Client: A tryptophan, the target's only one, sits on a helix among several arginines. What surrounds it?

Consultant: A site made of helices and adjoining loops, on a DivIVA domain-containing protein from Actinomadura montaniterrae. Every structure and outcome here is computed, not measured.

Client: The target sequence is: MPGQLADVRRVMALLGTARFTRARFKEGYDPAEVDGFVGRVRDWLAGDRRGLAEVVGADDVRARSFTLRRLRETYDKDEVDAFLAALETELRRTGYV

The starting antibody Fv is: VH: QVQLVQSGAEVKKPGSSVKVSCKASGYTFTNLSINWVRQAPGQGLEWIGQIDPYYDRTNYNAKFQGRVTITVDKSTTTAYMELSSLRSEDTAVYFCAGRLYSSYNPLPDYWGQGTTVTVSS VL: DIQMTQSPSSLSASVGDRVTITCKASQDVYFYVAWYQQKPGKAPKFLIYYANDLGWGVPDRFSGSGSGTDFTLTISSLQPEDFATYFCQQSFSFPYTFGQGTKLEIK

The two are predicted to dock like this:
Amino acid sequence: MPGQLADVRRVMALLGTARFTRARFKEGYDPAEVDGFVGRVRDWLAGDRRGLAEVVGADDVRARSFTLRRLRETYDKDEVDAFLAALETELRRTGYV
Amino acid sequence: QVQLVQSGAEVKKPGSSVKVSCKASGYTFTNLSINWVRQAPGQGLEWIGQIDPYYDRTNYNAKFQGRVTITVDKSTTTAYMELSSLRSEDTAVYFCAGRLYSSYNPLPDYWGQGTTVTVSS
Amino acid sequence: DIQMTQSPSSLSASVGDRVTITCKASQDVYFYVAWYQQKPGKAPKFLIYYANDLGWGVPDRFSGSGSGTDFTLTISSLQPEDFATYFCQQSFSFPYTFGQGTKLEIK
Repeated sequence: MPGQLADVRRVMALLGTARFTRARFKEGYDPAEVDGFVGRVRDWLAGDRRGLAEVVGADDVRARSFTLRRLRETYDKDEVDAFLAALETELRRTGYV
Repeated sequence: QVQLVQSGAEVKKPGSSVKVSCKASGYTFTNLSINWVRQAPGQGLEWIGQIDPYYDRTNYNAKFQGRVTITVDKSTTTAYMELSSLRSEDTAVYFCAGRLYSSYNPLPDYWGQGTTVTVSS
Repeated sequence: DIQMTQSPSSLSASVGDRVTITCKASQDVYFYVAWYQQKPGKAPKFLIYYANDLGWGVPDRFSGSGSGTDFTLTISSLQPEDFATYFCQQSFSFPYTFGQGTKLEIK
């Protein structure tokens, strides 16, 4: 019980470091989709998690994919994938699945 | 650029309800969190709640004890805040504020012009 | 709820002065603090997000610092248009909460 609150703070800290290199001439993820996901996870963690039916668990993060784009500004795919892996790890540590 | 246009001023009696609208234009709803904030005369800012229009998910300030309902009509890109069982202390300017989700760079906050709600006998 | 306590509640300064406003959170909010400027009769205007990230279009004389519980907004060289009330706000957990405001008056 006490560790759950401390673990939420660690995930919130991780979310605040989500920064990705941008590219135009290389395939990458749609920035709006990535930003939308990260922002929604942040809001979910900020609220009363007991009342939310749509839990963003480690399995959801592991399965998460975004639209690949080219010929427009994108986020580096490898950086986003690494961030999602770190997020999955922290969510499993907190017991959110 | 996002524009938020709110419904006009309201004068209400104690015990009644008010529903304030906030029409968003300029961007899609998918990345816009709609927040409601009020400011009583001469006072600071008070957060009422928010809605994520993509998931239709709300969070409320418990201070309003189930008196508030925030909704969205996606077809008209309009958010609504309904406050019931009005009291004189609910007299305030009510703002809607849209924040684009961002993982890193802050984007402009978009604020409606405010809606004055006066609750008087 | 997380309380945000600003100081001072008001201050007077001259054009060109360096102005510092502080905000204390009642518990650790990491860097999830924003700063707003509000002029009479207007909606608040976003200045700073994530404690030190300058908002889009905000002059670089504004800066923010801090983490955890202690946060600072600095205006490095006060301009006449900076006459306003300033609010800090935590976005770490709902309900979002604002400081009580700091009214900045120009001498």

Numbering runs sequentially along each chain. Does mutating heavy-chain Asp52 to Tyr improve recognition of the target?

Consultant: No, predicted recognition worsens sharply. Asp52, in CDR-H2, lies against the target's Arg40 and forms a salt bridge with it. Tyr is uncharged and much larger, and this variant has no reliable pose from which to read new contacts. The starting design remains the incumbent.

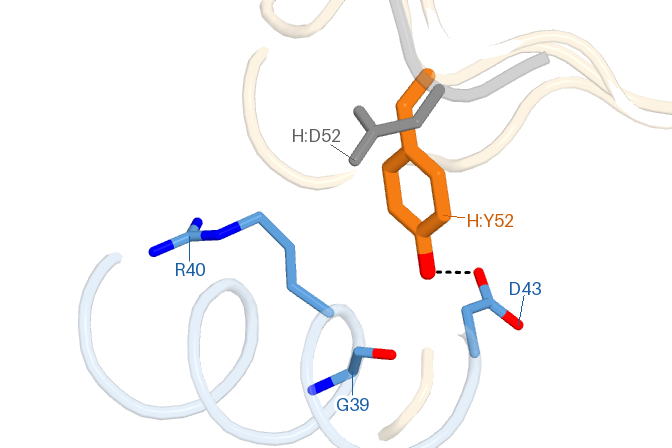
Heavy-chain Asp52 to Tyr near target Gly39, Arg40 and Asp43, with the old side chain gray, the new one orange and target residues blue. Here and below, any dashes link polar atoms that lie close in one sampled model; the description keeps to bonds found in a majority of the models.

Client: Would swapping the incumbent for the light-chain Phe92 to Val variant improve our hit?

Consultant: No, it is predicted to be a lateral change. In CDR-L3, Phe92 rests on the target's Arg9 and Met12, whereas Val only grazes Met12 and Ala46. Heavy-chain Arg99 gains a salt bridge to target Asp43, which may compensate. Phe stays.

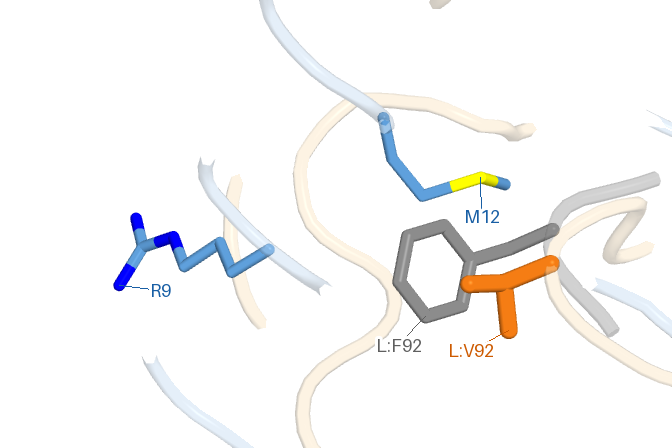
Light-chain Phe92 to Val, with target Arg9 and Met12.

Client: With heavy-chain Asp52 to Gln, does the binder hold on any differently?

Consultant: Not really; the modelled hold is much as before, so Asp stays. Gln gives up the salt bridge and only brushes the target's Arg40, Asp43 and Trp44, while heavy-chain Arg57 gains a hydrogen bond to the Trp44 backbone. The charge at position 52 therefore seems dispensable.

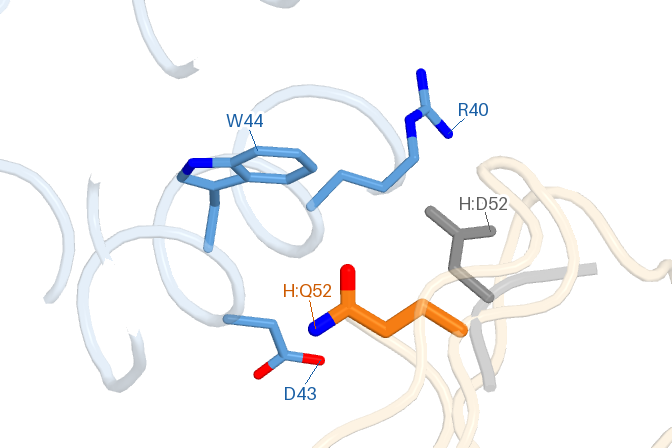
Heavy-chain Asp52 to Gln, with target Arg40, Asp43 and Trp44.

Client: Any binding penalty from light-chain Val29 to Ile?

Consultant: None; it is a predicted bonus, and this variant becomes the incumbent. Neither side chain at this CDR-L1 position steadily touches the target. At target Arg42, heavy-chain Pro106 gains packing, light-chain Tyr32 loses it, and heavy-chain Arg99 brings a like charge close. The same shifts accompany Phe92 to Val without benefit, so the contacts don't explain the gain.

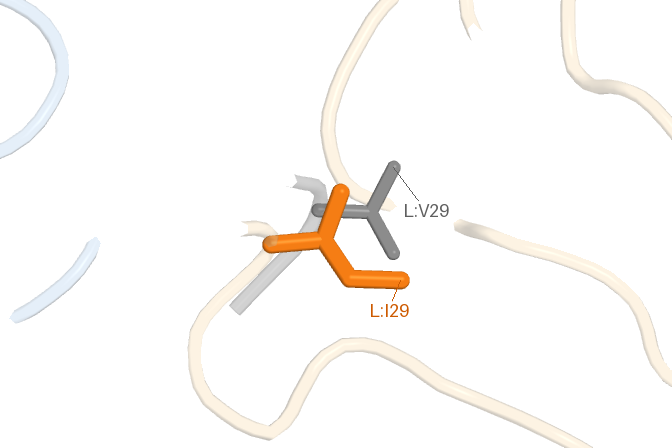
Light-chain Val29 to Ile, with no target residue close enough to draw.

Client: How would binding shift if the binder took on heavy-chain Asp52 to Phe?

Consultant: It is predicted to weaken greatly. The ring lies against the target's Gly36, Gly39 and Arg40, but the salt bridge goes. Heavy-chain Thr30 and Tyr54 also lose their contacts with Arg40, and heavy-chain Arg57 stops packing against Trp44. Since Gln is tolerated and both aromatics fare badly, I infer that a bulky ring displaces its neighbours.

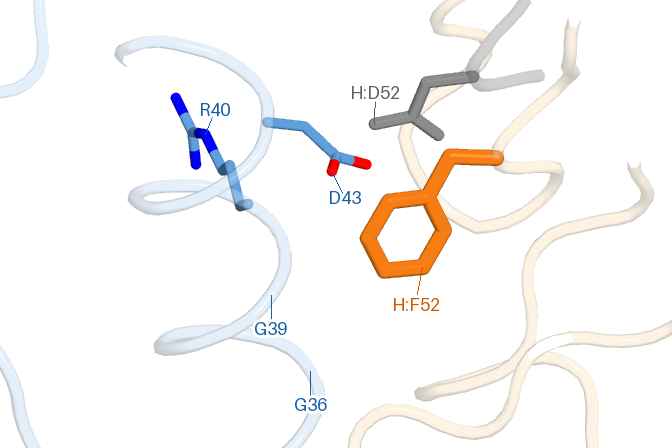
Heavy-chain Asp52 to Phe, with target Gly36, Gly39, Arg40 and Asp43.

Client: Does heavy-chain Ser103 to Lys confer improved recognition?

Consultant: No; predicted recognition is essentially unaffected. In the incumbent, this CDR-H3 serine only skims the target's Asp35. Lys could in principle pair with that acid, but it makes just as faint a contact. Heavy-chain Tyr104 adds a hydrogen bond to target Arg19, to no evident benefit. Ser stays.

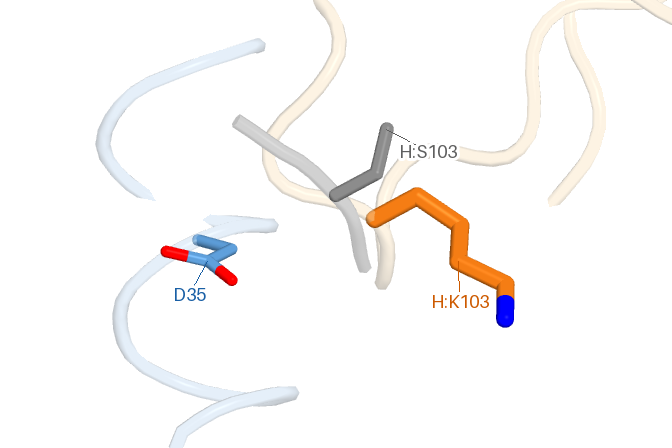
Heavy-chain Ser103 to Lys, with target Asp35.

Client: Would trading the incumbent for the heavy-chain Asp52 to Pro variant be an improvement?

Consultant: No, a predicted setback, though milder than with the aromatics. Pro loses Arg40 and scarcely reaches target Asp43. Heavy-chain Thr30 and Tyr101 lose contacts with Arg40 too, as heavy-chain Arg57 does with Trp44. Proline's constrained backbone may distort the loop that supports this patch.

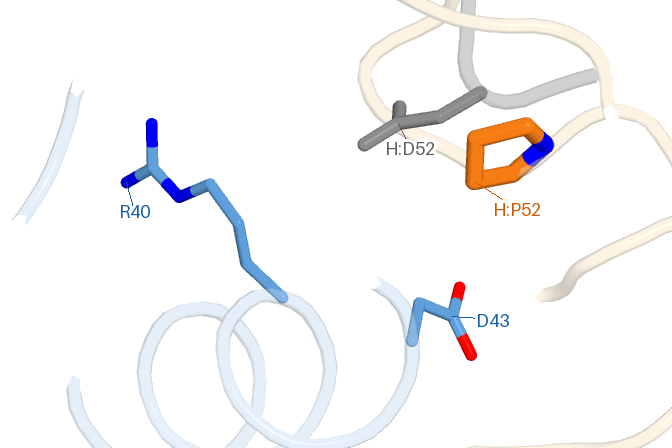
Heavy-chain Asp52 to Pro, with target Arg40 and Asp43.

Client: If we swap in heavy-chain Ser103 to Ile, does the hold change?

Consultant: Yes, it is predicted to hold on better, and this becomes the incumbent. Where Ser hardly meets the target's Asp35, Ile nestles against Phe20, Asp35 and Val38, and its backbone hydrogen-bonds to Arg19. A branched hydrophobic side chain seems to suit this partly nonpolar patch better than small Ser or charged Lys.

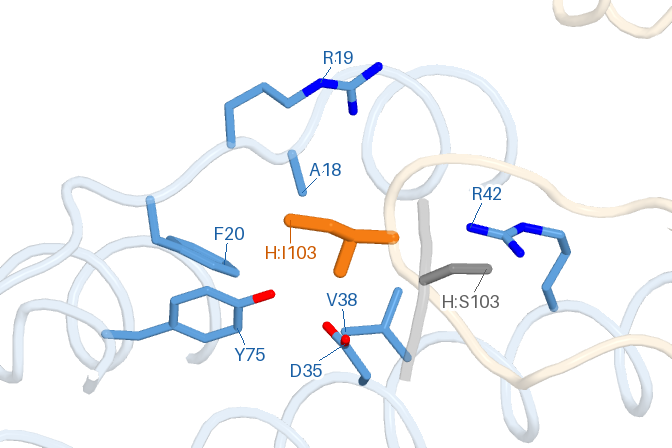
Heavy-chain Ser103 to Ile, the old binder overlaid on the new pose, with target Ala18, Arg19, Phe20, Asp35, Val38, Arg42 and Tyr75.

Client: Is there a binding penalty for light-chain Tyr30 to Val?

Consultant: None; the prediction is a bonus, giving a new incumbent. Val keeps Tyr's contacts with the target's Arg9 and Ala13, so the changes lie elsewhere. Light-chain Gln27 now hydrogen-bonds to Arg9, and heavy-chain Tyr104 bonds to the target's Phe20 backbone and leans on Tyr75. Heavy-chain Arg99 and Pro106 lose contacts with Asp43 and Arg42, respectively. Perhaps the smaller CDR-L1 residue lets the binder settle differently.

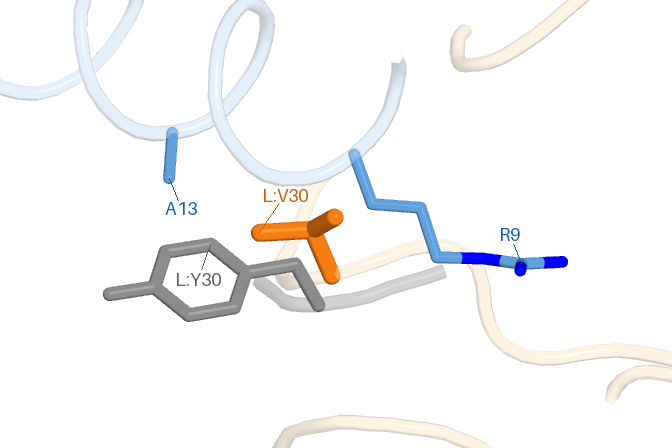
Light-chain Tyr30 to Val, with target Arg9 and Ala13.

Client: How would binding respond to light-chain Ser91 to Trp?

Consultant: By the prediction, it would probably not shift. This CDR-L3 serine just grazes the target's Met12, while Trp lies against Arg42. Aromatic rings often pair well with arginine, but this contact brings no evident advantage. Ser stays.

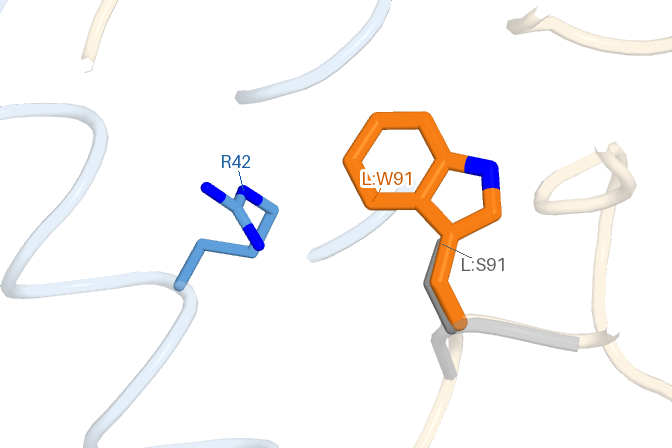
Light-chain Ser91 to Trp, with target Arg42.

Client: Does light-chain Gly55 to Ala improve recognition?

Consultant: No; computed recognition is about the same, so Gly stays. Neither residue at this CDR-L2 position makes lasting contact with the target. Heavy-chain Tyr104 loses its hydrogen bond to target Phe20, which suggests that bond alone matters little.

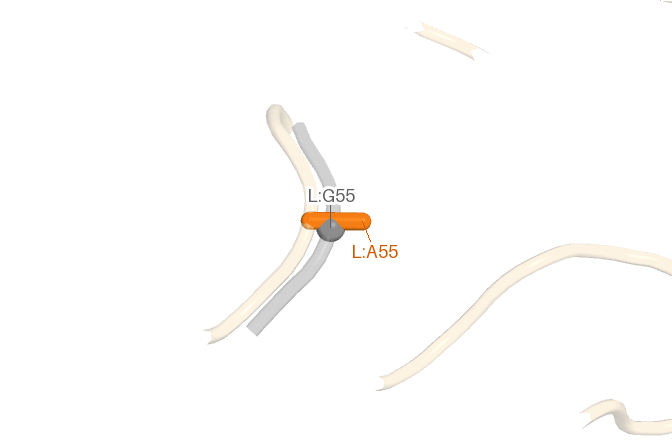
Light-chain Gly55 to Ala, with no target residue close enough to draw.

Client: Would the light-chain Ser93 to Glu variant give us a better hit than the incumbent?

Consultant: No, it is a lateral move in the prediction. Ser93, in CDR-L3, lightly touches the target's Ala46 and Arg49, and Glu forms a salt bridge with Arg49. Heavy-chain Arg99 and Pro106 regain their contacts, but heavy-chain Tyr104 loses those with Phe20 and Tyr75. The changes may cancel, and Ser stays.

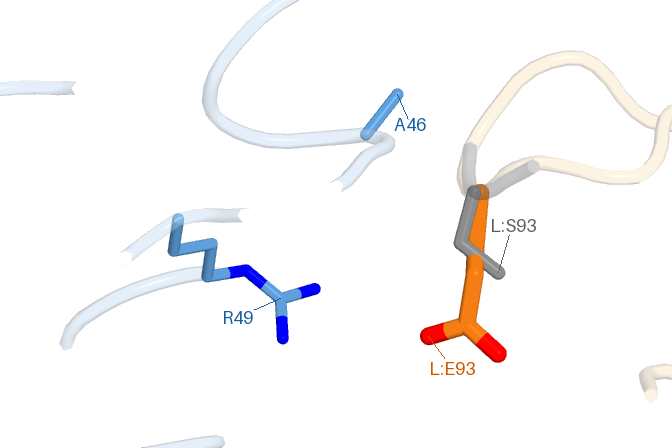
Light-chain Ser93 to Glu, with target Ala46 and Arg49.

Client: With light-chain Ser93 to Phe, does the binder hold on any differently?

Consultant: Not really; the expected hold is unchanged. Phe replaces serine's glancing contacts with packing against the target's Leu5, Val8, Ala46 and Arg49. Why that extra nonpolar contact earns nothing is unclear. The incumbent stands.

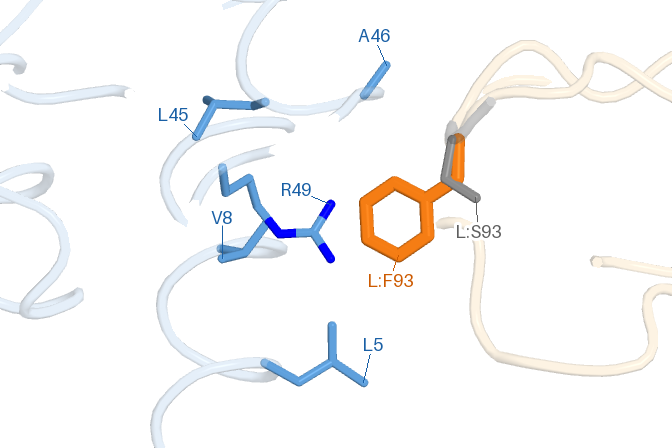
Light-chain Ser93 to Phe, with target Leu5, Val8, Leu45, Ala46 and Arg49.

Client: Any binding penalty from light-chain Phe94 to Gln?

Consultant: None predicted, and no bonus either. Gln loses this CDR-L3 ring's packing against target Asp43 but still meets Ala46 and Gly47, while CDR-H3 contacts reshuffle. The hydrogen bond to Ala46 survives because it joins backbone to backbone, which may explain the tolerance. Phe stays.

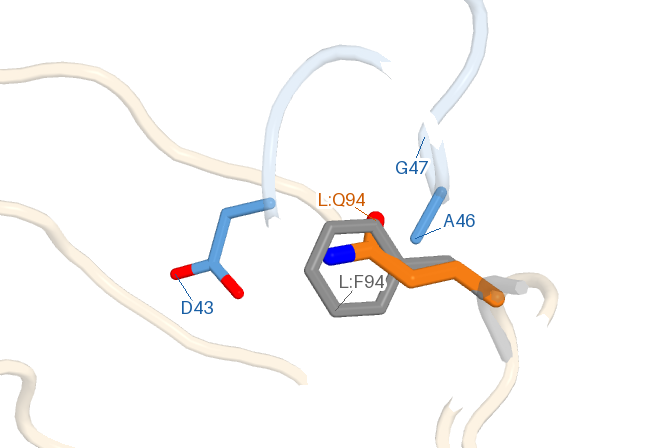
Light-chain Phe94 to Gln, with target Asp43, Ala46 and Gly47.

Client: How would binding shift with light-chain Ser93 to Gly?

Consultant: It is predicted to stay about level, so Ser remains. Gly loses the faint touch on target Arg49 and keeps only that on Ala46. With Glu, Phe and Gly all comparable to Ser, this side chain appears to contribute little.

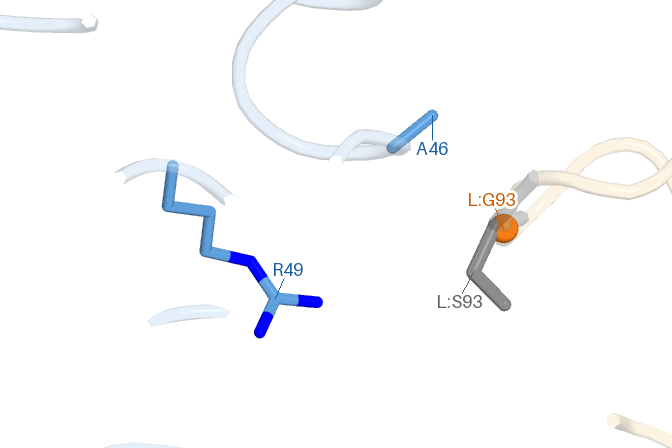
Light-chain Ser93 to Gly, with target Ala46 and Arg49.

Client: Which design comes out best overall?

Consultant: The one combining light-chain Val29 to Ile, heavy-chain Ser103 to Ile and light-chain Tyr30 to Val. It is predicted to bind far better than the start, with a confidently modelled interface.

Its sequence is: VH: QVQLVQSGAEVKKPGSSVKVSCKASGYTFTNLSINWVRQAPGQGLEWIGQIDPYYDRTNYNAKFQGRVTITVDKSTTTAYMELSSLRSEDTAVYFCAGRLYSIYNPLPDYWGQGTTVTVSS VL: DIQMTQSPSSLSASVGDRVTITCKASQDIVFYVAWYQQKPGKAPKFLIYYANDLGWGVPDRFSGSGSGTDFTLTISSLQPEDFATYFCQQSFSFPYTFGQGTKLEIK

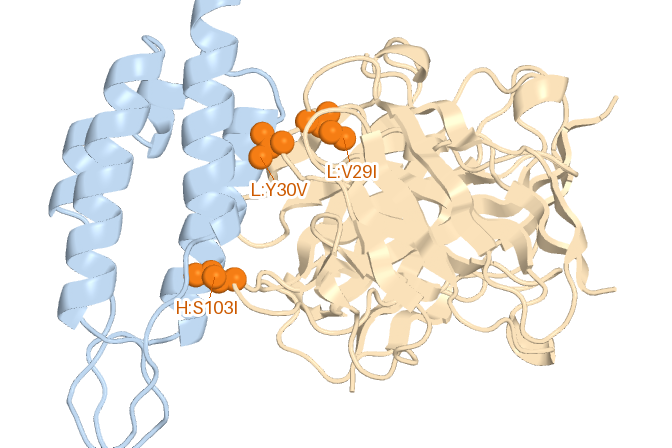
The whole final complex, with the target pale blue, the binder pale orange and side chains that differ from the start as orange spheres.

Client: So what does this target want from a binder?

Consultant: The predictions favor branched hydrophobic side chains at three positions: heavy-chain Ile103 against the target's Phe20 and Val38, compact light-chain Val30 against Arg9 and Ala13, and light-chain Ile29, which seems to act indirectly.

They also favor preserving the cluster around target Arg40, made of heavy-chain Thr30, Asp52, Tyr55 and Tyr101. Position 52 suits a polar residue, Asp or Gln; avoid Tyr, Phe and Pro there. Heavy-chain Tyr104 and light-chain Phe31, Tyr32 and Tyr50 supply further aromatic contacts, though no variant tests them or shows that their rings are needed.

Light-chain positions 91 to 94 tolerate each mutation tried, but extra packing or a new salt bridge there brings no predicted gain.